Biochemist: The target is bifunctional 5,10-methylene-tetrahydrofolate dehydrogenase/5,10-methylene-tetrahydrofolate cyclohydrolase from Actinomycetes.

Target sequence: MSCTPGGILRLLDEYQVDLAGKHAVVVGRSAILGRPVGLLLLARDATVTYCHSRTVDLPAITRKADVLVAAVGRPRFLTGADIKPGAVVIDAGYNPGNVGDVDFASARERASLITPVPGGVGPMTIAVLLAQTVDAATRQLAVR

Starting minibinder: MKKKKLIKKVKKIFKIIMALAEKEAGEDIDFEELKSIEEFEEFIKKYSNYSPKEMDFFAFLKFVLEARIRFDKIVEKYL

Structural biologist: Every structure and binding effect here is computed rather than measured.

Biochemist: What happens with lysine in place of the binder's Glu24, methionine in place of Phe60 and histidine in place of Phe63?

Structural biologist: Glu24 grazes target Pro118 and Pro123, Phe60 rests on target Met124, and Phe63 on target Arg10, Ala127 and Ala131. The variant is less likely to bind, by the model, so the starting sequence remains the working design. No reliable pose emerges, though polar histidine may suit that largely nonpolar patch poorly.

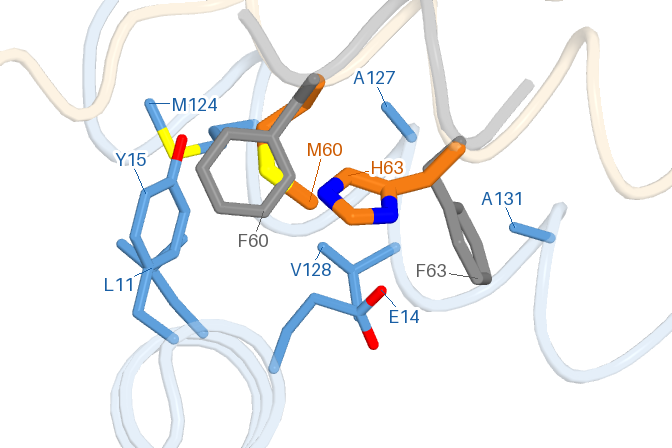
Methionine in place of Phe60 and histidine in place of Phe63 near target Met124 and Ala127, with old side chains gray, new ones orange and target residues blue. Throughout, dashed lines are the polar contacts of just the one model drawn; the text goes by what most predictions agree on, which may be fewer bonds.

Biochemist: And isoleucine in place of Ala21, with glycine in place of Asp56?

Structural biologist: Ala21, in the first helix, has no lasting contact, while Asp56, in a loop, touches target Pro116. This is a predicted gain, and both replacements are kept. Gly56 makes a backbone hydrogen bond to target Tyr15, and Ile21 finds no consistent partner. Glycine's flexibility may help the loop settle, but either replacement could be responsible.

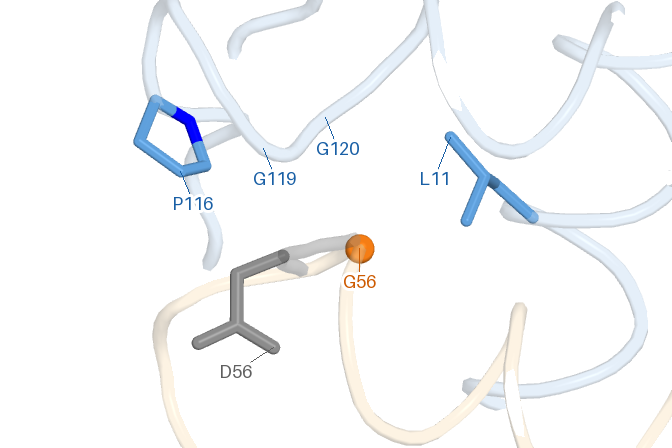
Glycine in place of Asp56, near target Leu11 and Pro116.

Biochemist: What about methionine in place of Lys53 and glutamine in place of Gly56?

Structural biologist: Lys53 hydrogen-bonds to the target backbone at Arg108, Ala111 and Ile114, and Gly56 has its bond to target Tyr15. The pair is predicted to be deleterious and is dropped. The binder cannot be placed with confidence. Methionine lacks lysine's hydrogen-bonding amine, and glutamine may restrict the loop.

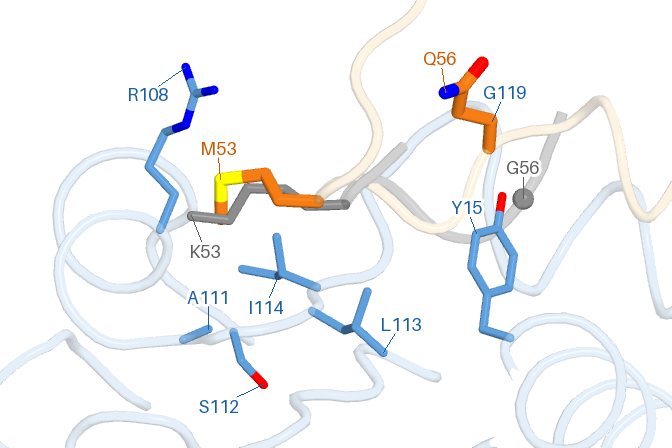
Methionine in place of Lys53 and glutamine in place of Gly56, near target Tyr15, Arg108 and Ile114.

Biochemist: How does serine in place of Glu24 fare?

Structural biologist: Glu24 has no stable target contact in the working design. The variant is predicted to bind more tightly and is carried forward. Ser24 lies against target Pro123, suggesting that a small, uncharged side chain can approach where glutamate cannot.

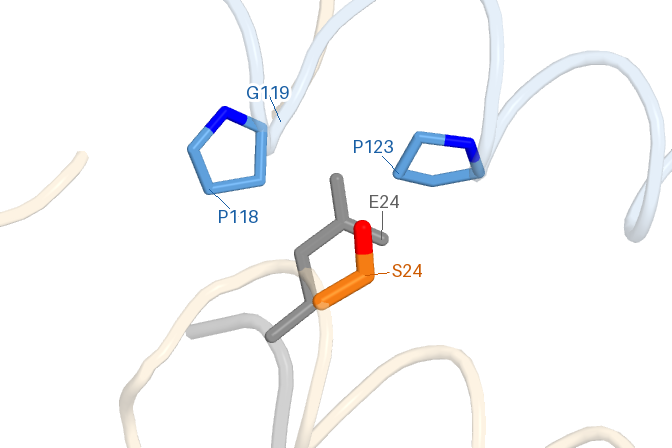
Serine in place of Glu24 near target Gly119 and Pro123, with the old binder overlaid on the new pose.

Biochemist: What of leucine in place of Ile17, tyrosine in place of Phe58 and leucine in place of Ile74?

Structural biologist: Ile17 sits on target Ile126 and Leu130. In the third helix, Phe58 skims target Glu14 and Tyr15, and Ile74 meets target Thr138 and Leu141. The predicted gain is large, and all three enter the working design. Leu17 adds target Leu129, Tyr58 settles against target Glu14, and Leu74 adds target Ala137. Binder Ser24 also gains a backbone hydrogen bond with target Gly119. Leucine favors helices and may fit this surface better, but the individual contributions are unresolved.

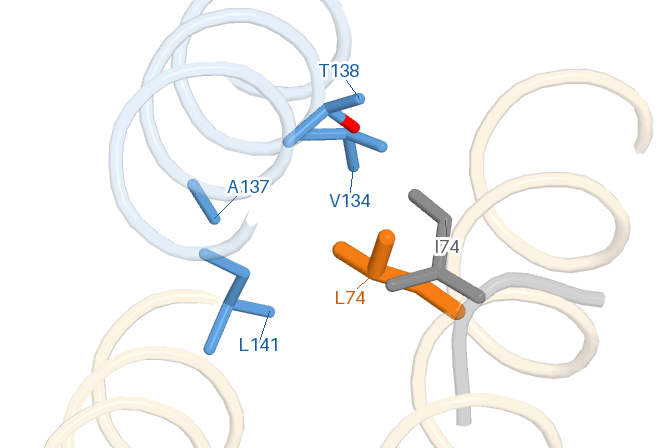
Leucine in place of Ile74, near target Ala137, Thr138 and Leu141.

Biochemist: And asparagine in place of Ile21, with methionine in place of Phe63?

Structural biologist: Ile21 now touches target Ile126 and Ala127, while Phe63 spans target Arg10, Met124, Ala127, Val128 and Ala131. This variant is predicted to bind far more weakly and is set aside. Asn21 hydrogen-bonds to the backbone of target Pro123 but loses target Ala127, and Met63 loses target Ala131. The new bond probably fails to repay putting an amide against a hydrophobic surface.

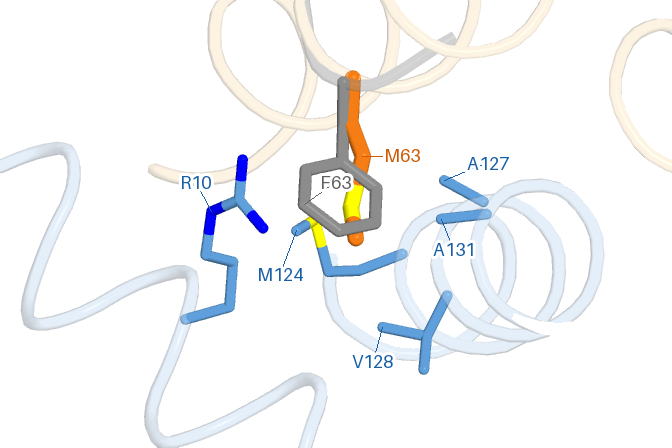
Methionine in place of Phe63, near target Arg10, Met124 and Ala131.

Biochemist: What comes of phenylalanine in place of Leu17 and alanine in place of Ile21?

Structural biologist: Together, the old residues cover target Ile126, Ala127, Leu129 and Leu130. The result is a predicted loss, so they stay. Phe17 gives up target Ile126, and Ala21 only brushes the surface. The ring may be the wrong shape, and alanine too short.

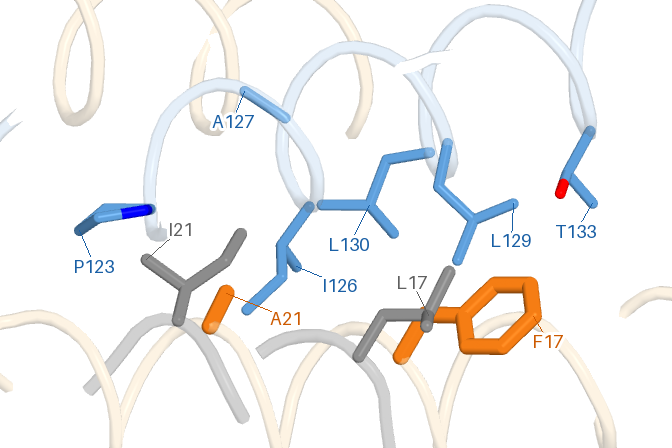
Phenylalanine in place of Leu17 and alanine in place of Ile21, near target Ile126, Leu129 and Leu130.

Biochemist: How about isoleucine in place of Leu6?

Structural biologist: Leu6, early in the first helix, contacts target Gln140 and Leu141. The replacement is predicted to be neutral and is not kept. Ile6 has the same partners, so this site appears to accept either branching pattern.

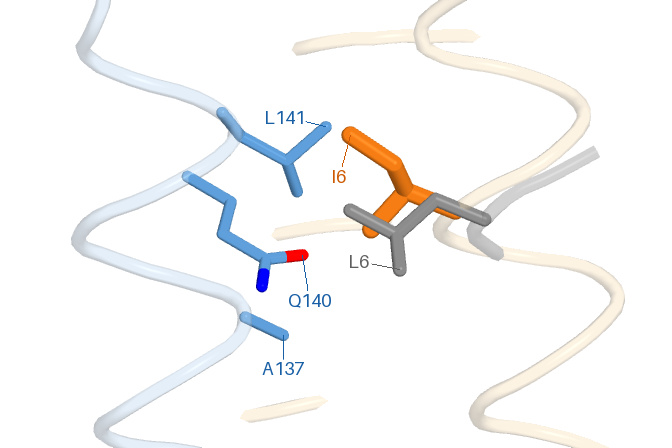
Isoleucine in place of Leu6, near target Gln140 and Leu141.

Biochemist: And alanine in place of Ser24, with isoleucine in place of Phe63?

Structural biologist: Ser24 engages target Gly119 and Pro123, and Phe63 covers the patch around target Ala127. By the model, the variant is about as likely to bind, and the working design stands. Ala24 retains serine's contacts, suggesting that smallness matters more than the hydroxyl. Ile63 loses target Val128 and Ala131, perhaps offset by new contacts such as binder Ala59 with target Met124.

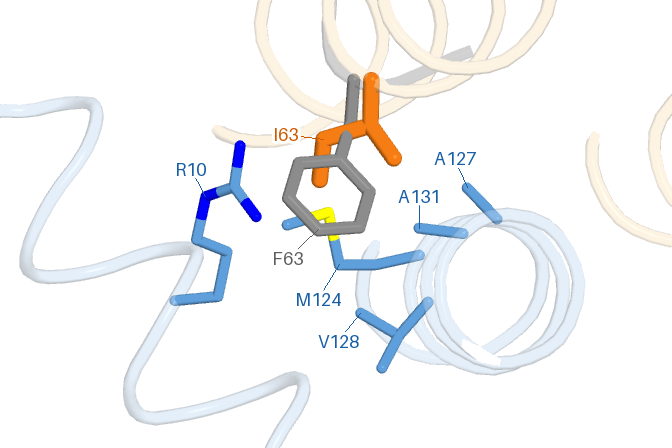
Isoleucine in place of Phe63, near target Arg10, Met124 and Ala127.

Biochemist: What happens with glutamate in place of Met55, leucine in place of Gly56 and arginine in place of Lys62?

Structural biologist: Met55 nestles among target Tyr15, Val88, Ile90, Leu113, Ile114 and Thr115. Gly56 bonds to target Tyr15, and Lys62 forms a salt bridge with target Glu14. The set is predicted to be strongly deleterious and is discarded. Glu55 retains only target Tyr15, Leu56 adds contacts including target Leu11, and Arg62 loses the bridge. Binder Lys53 also loses hydrogen bonds. A charge is probably unwelcome in methionine's hydrophobic pocket, though all three may contribute.

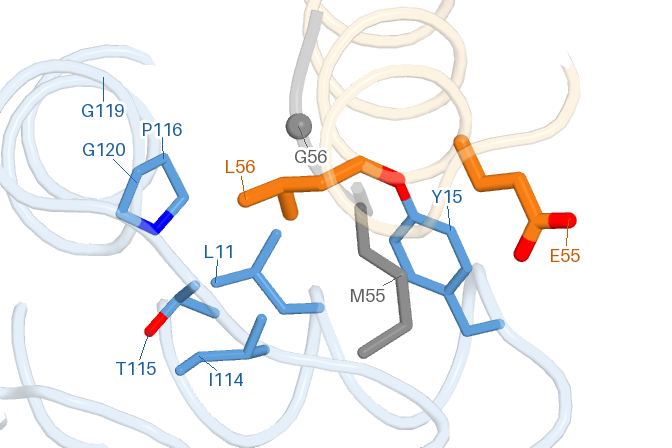
Glutamate in place of Met55 and leucine in place of Gly56 near target Tyr15 and Ile114, with the old binder overlaid on the new pose.

Biochemist: What about valine in place of Met55 and leucine in place of Phe60?

Structural biologist: Met55 occupies that pocket, and Phe60 lies over target Gly119, Pro123 and Met124. There is a large predicted loss, and neither is kept. Val55 picks up target Leu11 but misses target Val88 and Ile90, while Leu60 loses target Gly119. Both remain hydrophobic, so reach and shape probably matter too.

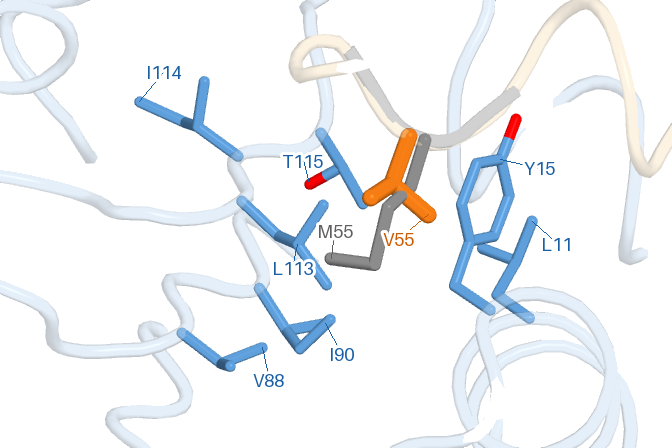
Valine in place of Met55, near target Tyr15, Val88 and Ile90.

Biochemist: And tyrosine in place of Phe57?

Structural biologist: Phe57, at the start of the third helix, makes glancing contact with target Tyr15 and Gly119. Predicted binding is essentially unchanged, so phenylalanine stays. Tyr57 is equally peripheral, apparently leaving its hydroxyl little to do.

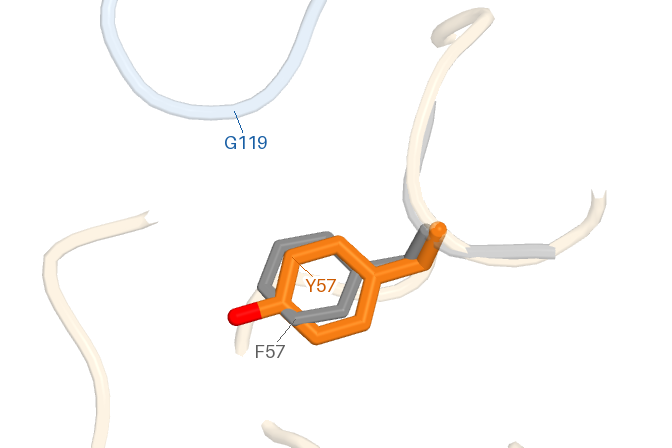
Tyrosine in place of Phe57, near target Gly119.

Biochemist: How does leucine in place of Ile7 fare?

Structural biologist: Ile7 only just reaches target Leu141. This is predicted to be neutral, leaving the working design as it is. Leu7 sits more fully on that residue, but contact at this edge seems to add little.

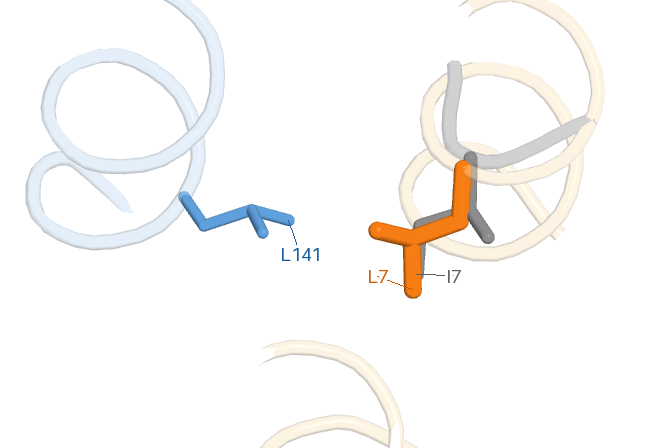
Leucine in place of Ile7, near target Leu141.

Biochemist: What of isoleucine in place of Phe63 with glutamate in place of Ala67?

Structural biologist: Phe63 covers its patch around target Ala127, and Ala67, a helical turn away, touches target Leu130 and Ala131. The pair is predicted to be beneficial and joins the working design. Ile63 keeps target Arg10, Met124 and Ala127, and Glu67 keeps alanine's partners. Binder Ala59 and Arg70 gain target Met124 and Val134, respectively. Those contacts also appear in the neutral Ile63 variant, so they do not explain the gain. Glu67 may matter, but it is not tested alone.

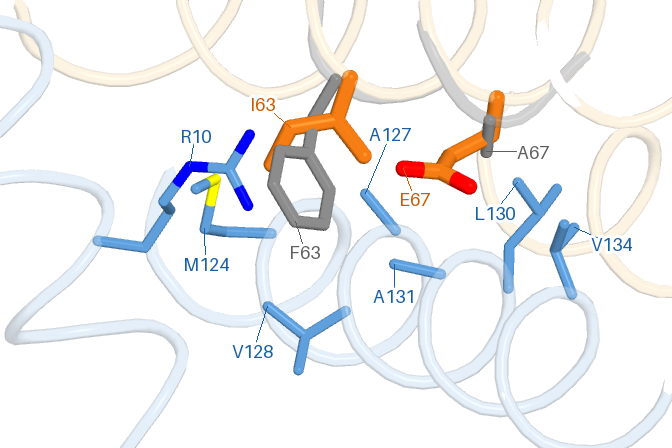
Isoleucine in place of Phe63 and glutamate in place of Ala67, near target Arg10, Ala127 and Leu130.

Biochemist: And glutamate in place of Ile13, with aspartate in place of Gly56?

Structural biologist: Ile13 leans on target Thr133, and Gly56 bonds to target Tyr15. The variant is predicted to bind more weakly and is dropped. Glu13 hardly reaches the threonine. Asp56 preserves the backbone bond and touches target Pro116, but binder Met55 loses target Val88. Poorer helix packing or a shifted loop could be responsible.

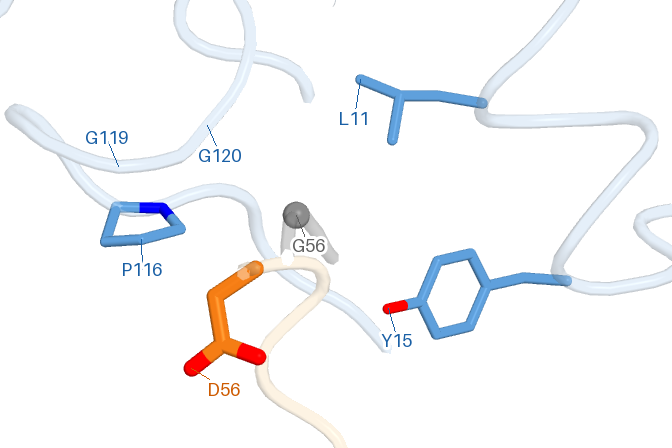
Aspartate in place of Gly56, near target Tyr15 and Pro116.

Biochemist: What about leucine in place of both Phe60 and Ile63, with methionine in place of Leu74?

Structural biologist: Phe60 touches target Pro123 and Met124, Ile63 target Arg10, Met124 and Ala127, and Leu74 target Thr138. By the model, this variant is far less likely to bind, and it is not kept. Those contacts persist, with Leu63 adding target Val128 and Met74 adding target Ala137 and Leu141, so contacts do not explain the loss. Both variants containing Leu60 fare much worse, hinting that the aromatic ring matters.

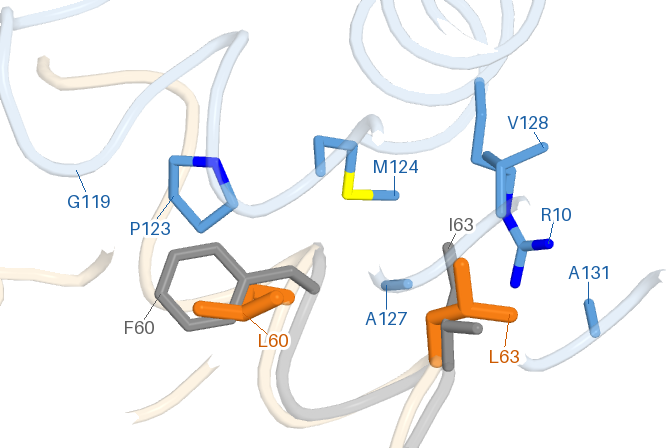
Leucine in place of both Phe60 and Ile63, near target Pro123, Met124 and Ala127.

Biochemist: Which design is best overall?

Structural biologist: The one carrying Leu17, Ile21, Ser24, Gly56, Tyr58, Ile63, Glu67 and Leu74. It is predicted to bind far more tightly than the start, with a confidently modelled interface.

Final sequence: MKKKKLIKKVKKIFKILMALIEKSAGEDIDFEELKSIEEFEEFIKKYSNYSPKEMGFYAFLKIVLEERIRFDKLVEKYL

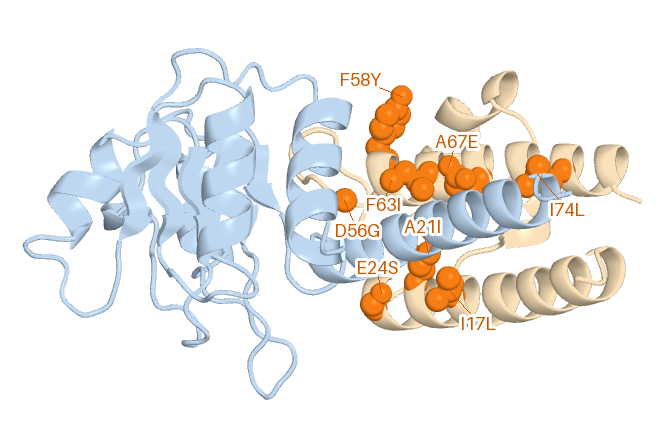
The final complex, with the target pale blue, the binder pale orange and side chains that differ from the start as orange spheres.

Biochemist: So what does this target want from a binder?

Structural biologist: The predictions favor two binder helices laying mostly hydrophobic side chains along the target helix from Pro123 to Leu141. The first offers aliphatic Ile13, Leu17 and Ile21, then a small residue at 24, the only position where a lone replacement gives a predicted gain. The third offers aromatic Phe60, isoleucine or phenylalanine at 63, and Leu74, with Glu67 favored alongside Ile63. In the final model, binder Lys62, Glu66 and Arg70 form salt bridges with target Glu14, Arg10 and Asp135, respectively.

In the binder's loop, the predictions favor Lys53 for hydrogen bonding, long, nonpolar Met55 for the pocket at target Val88 and Ile90, and flexible Gly56. They disfavor a charged or short residue at binder position 55, larger residues at 56, polar ones at 13 or 21, and loss of the ring at 60. Each of those cautions is inferred from replacements made in combination.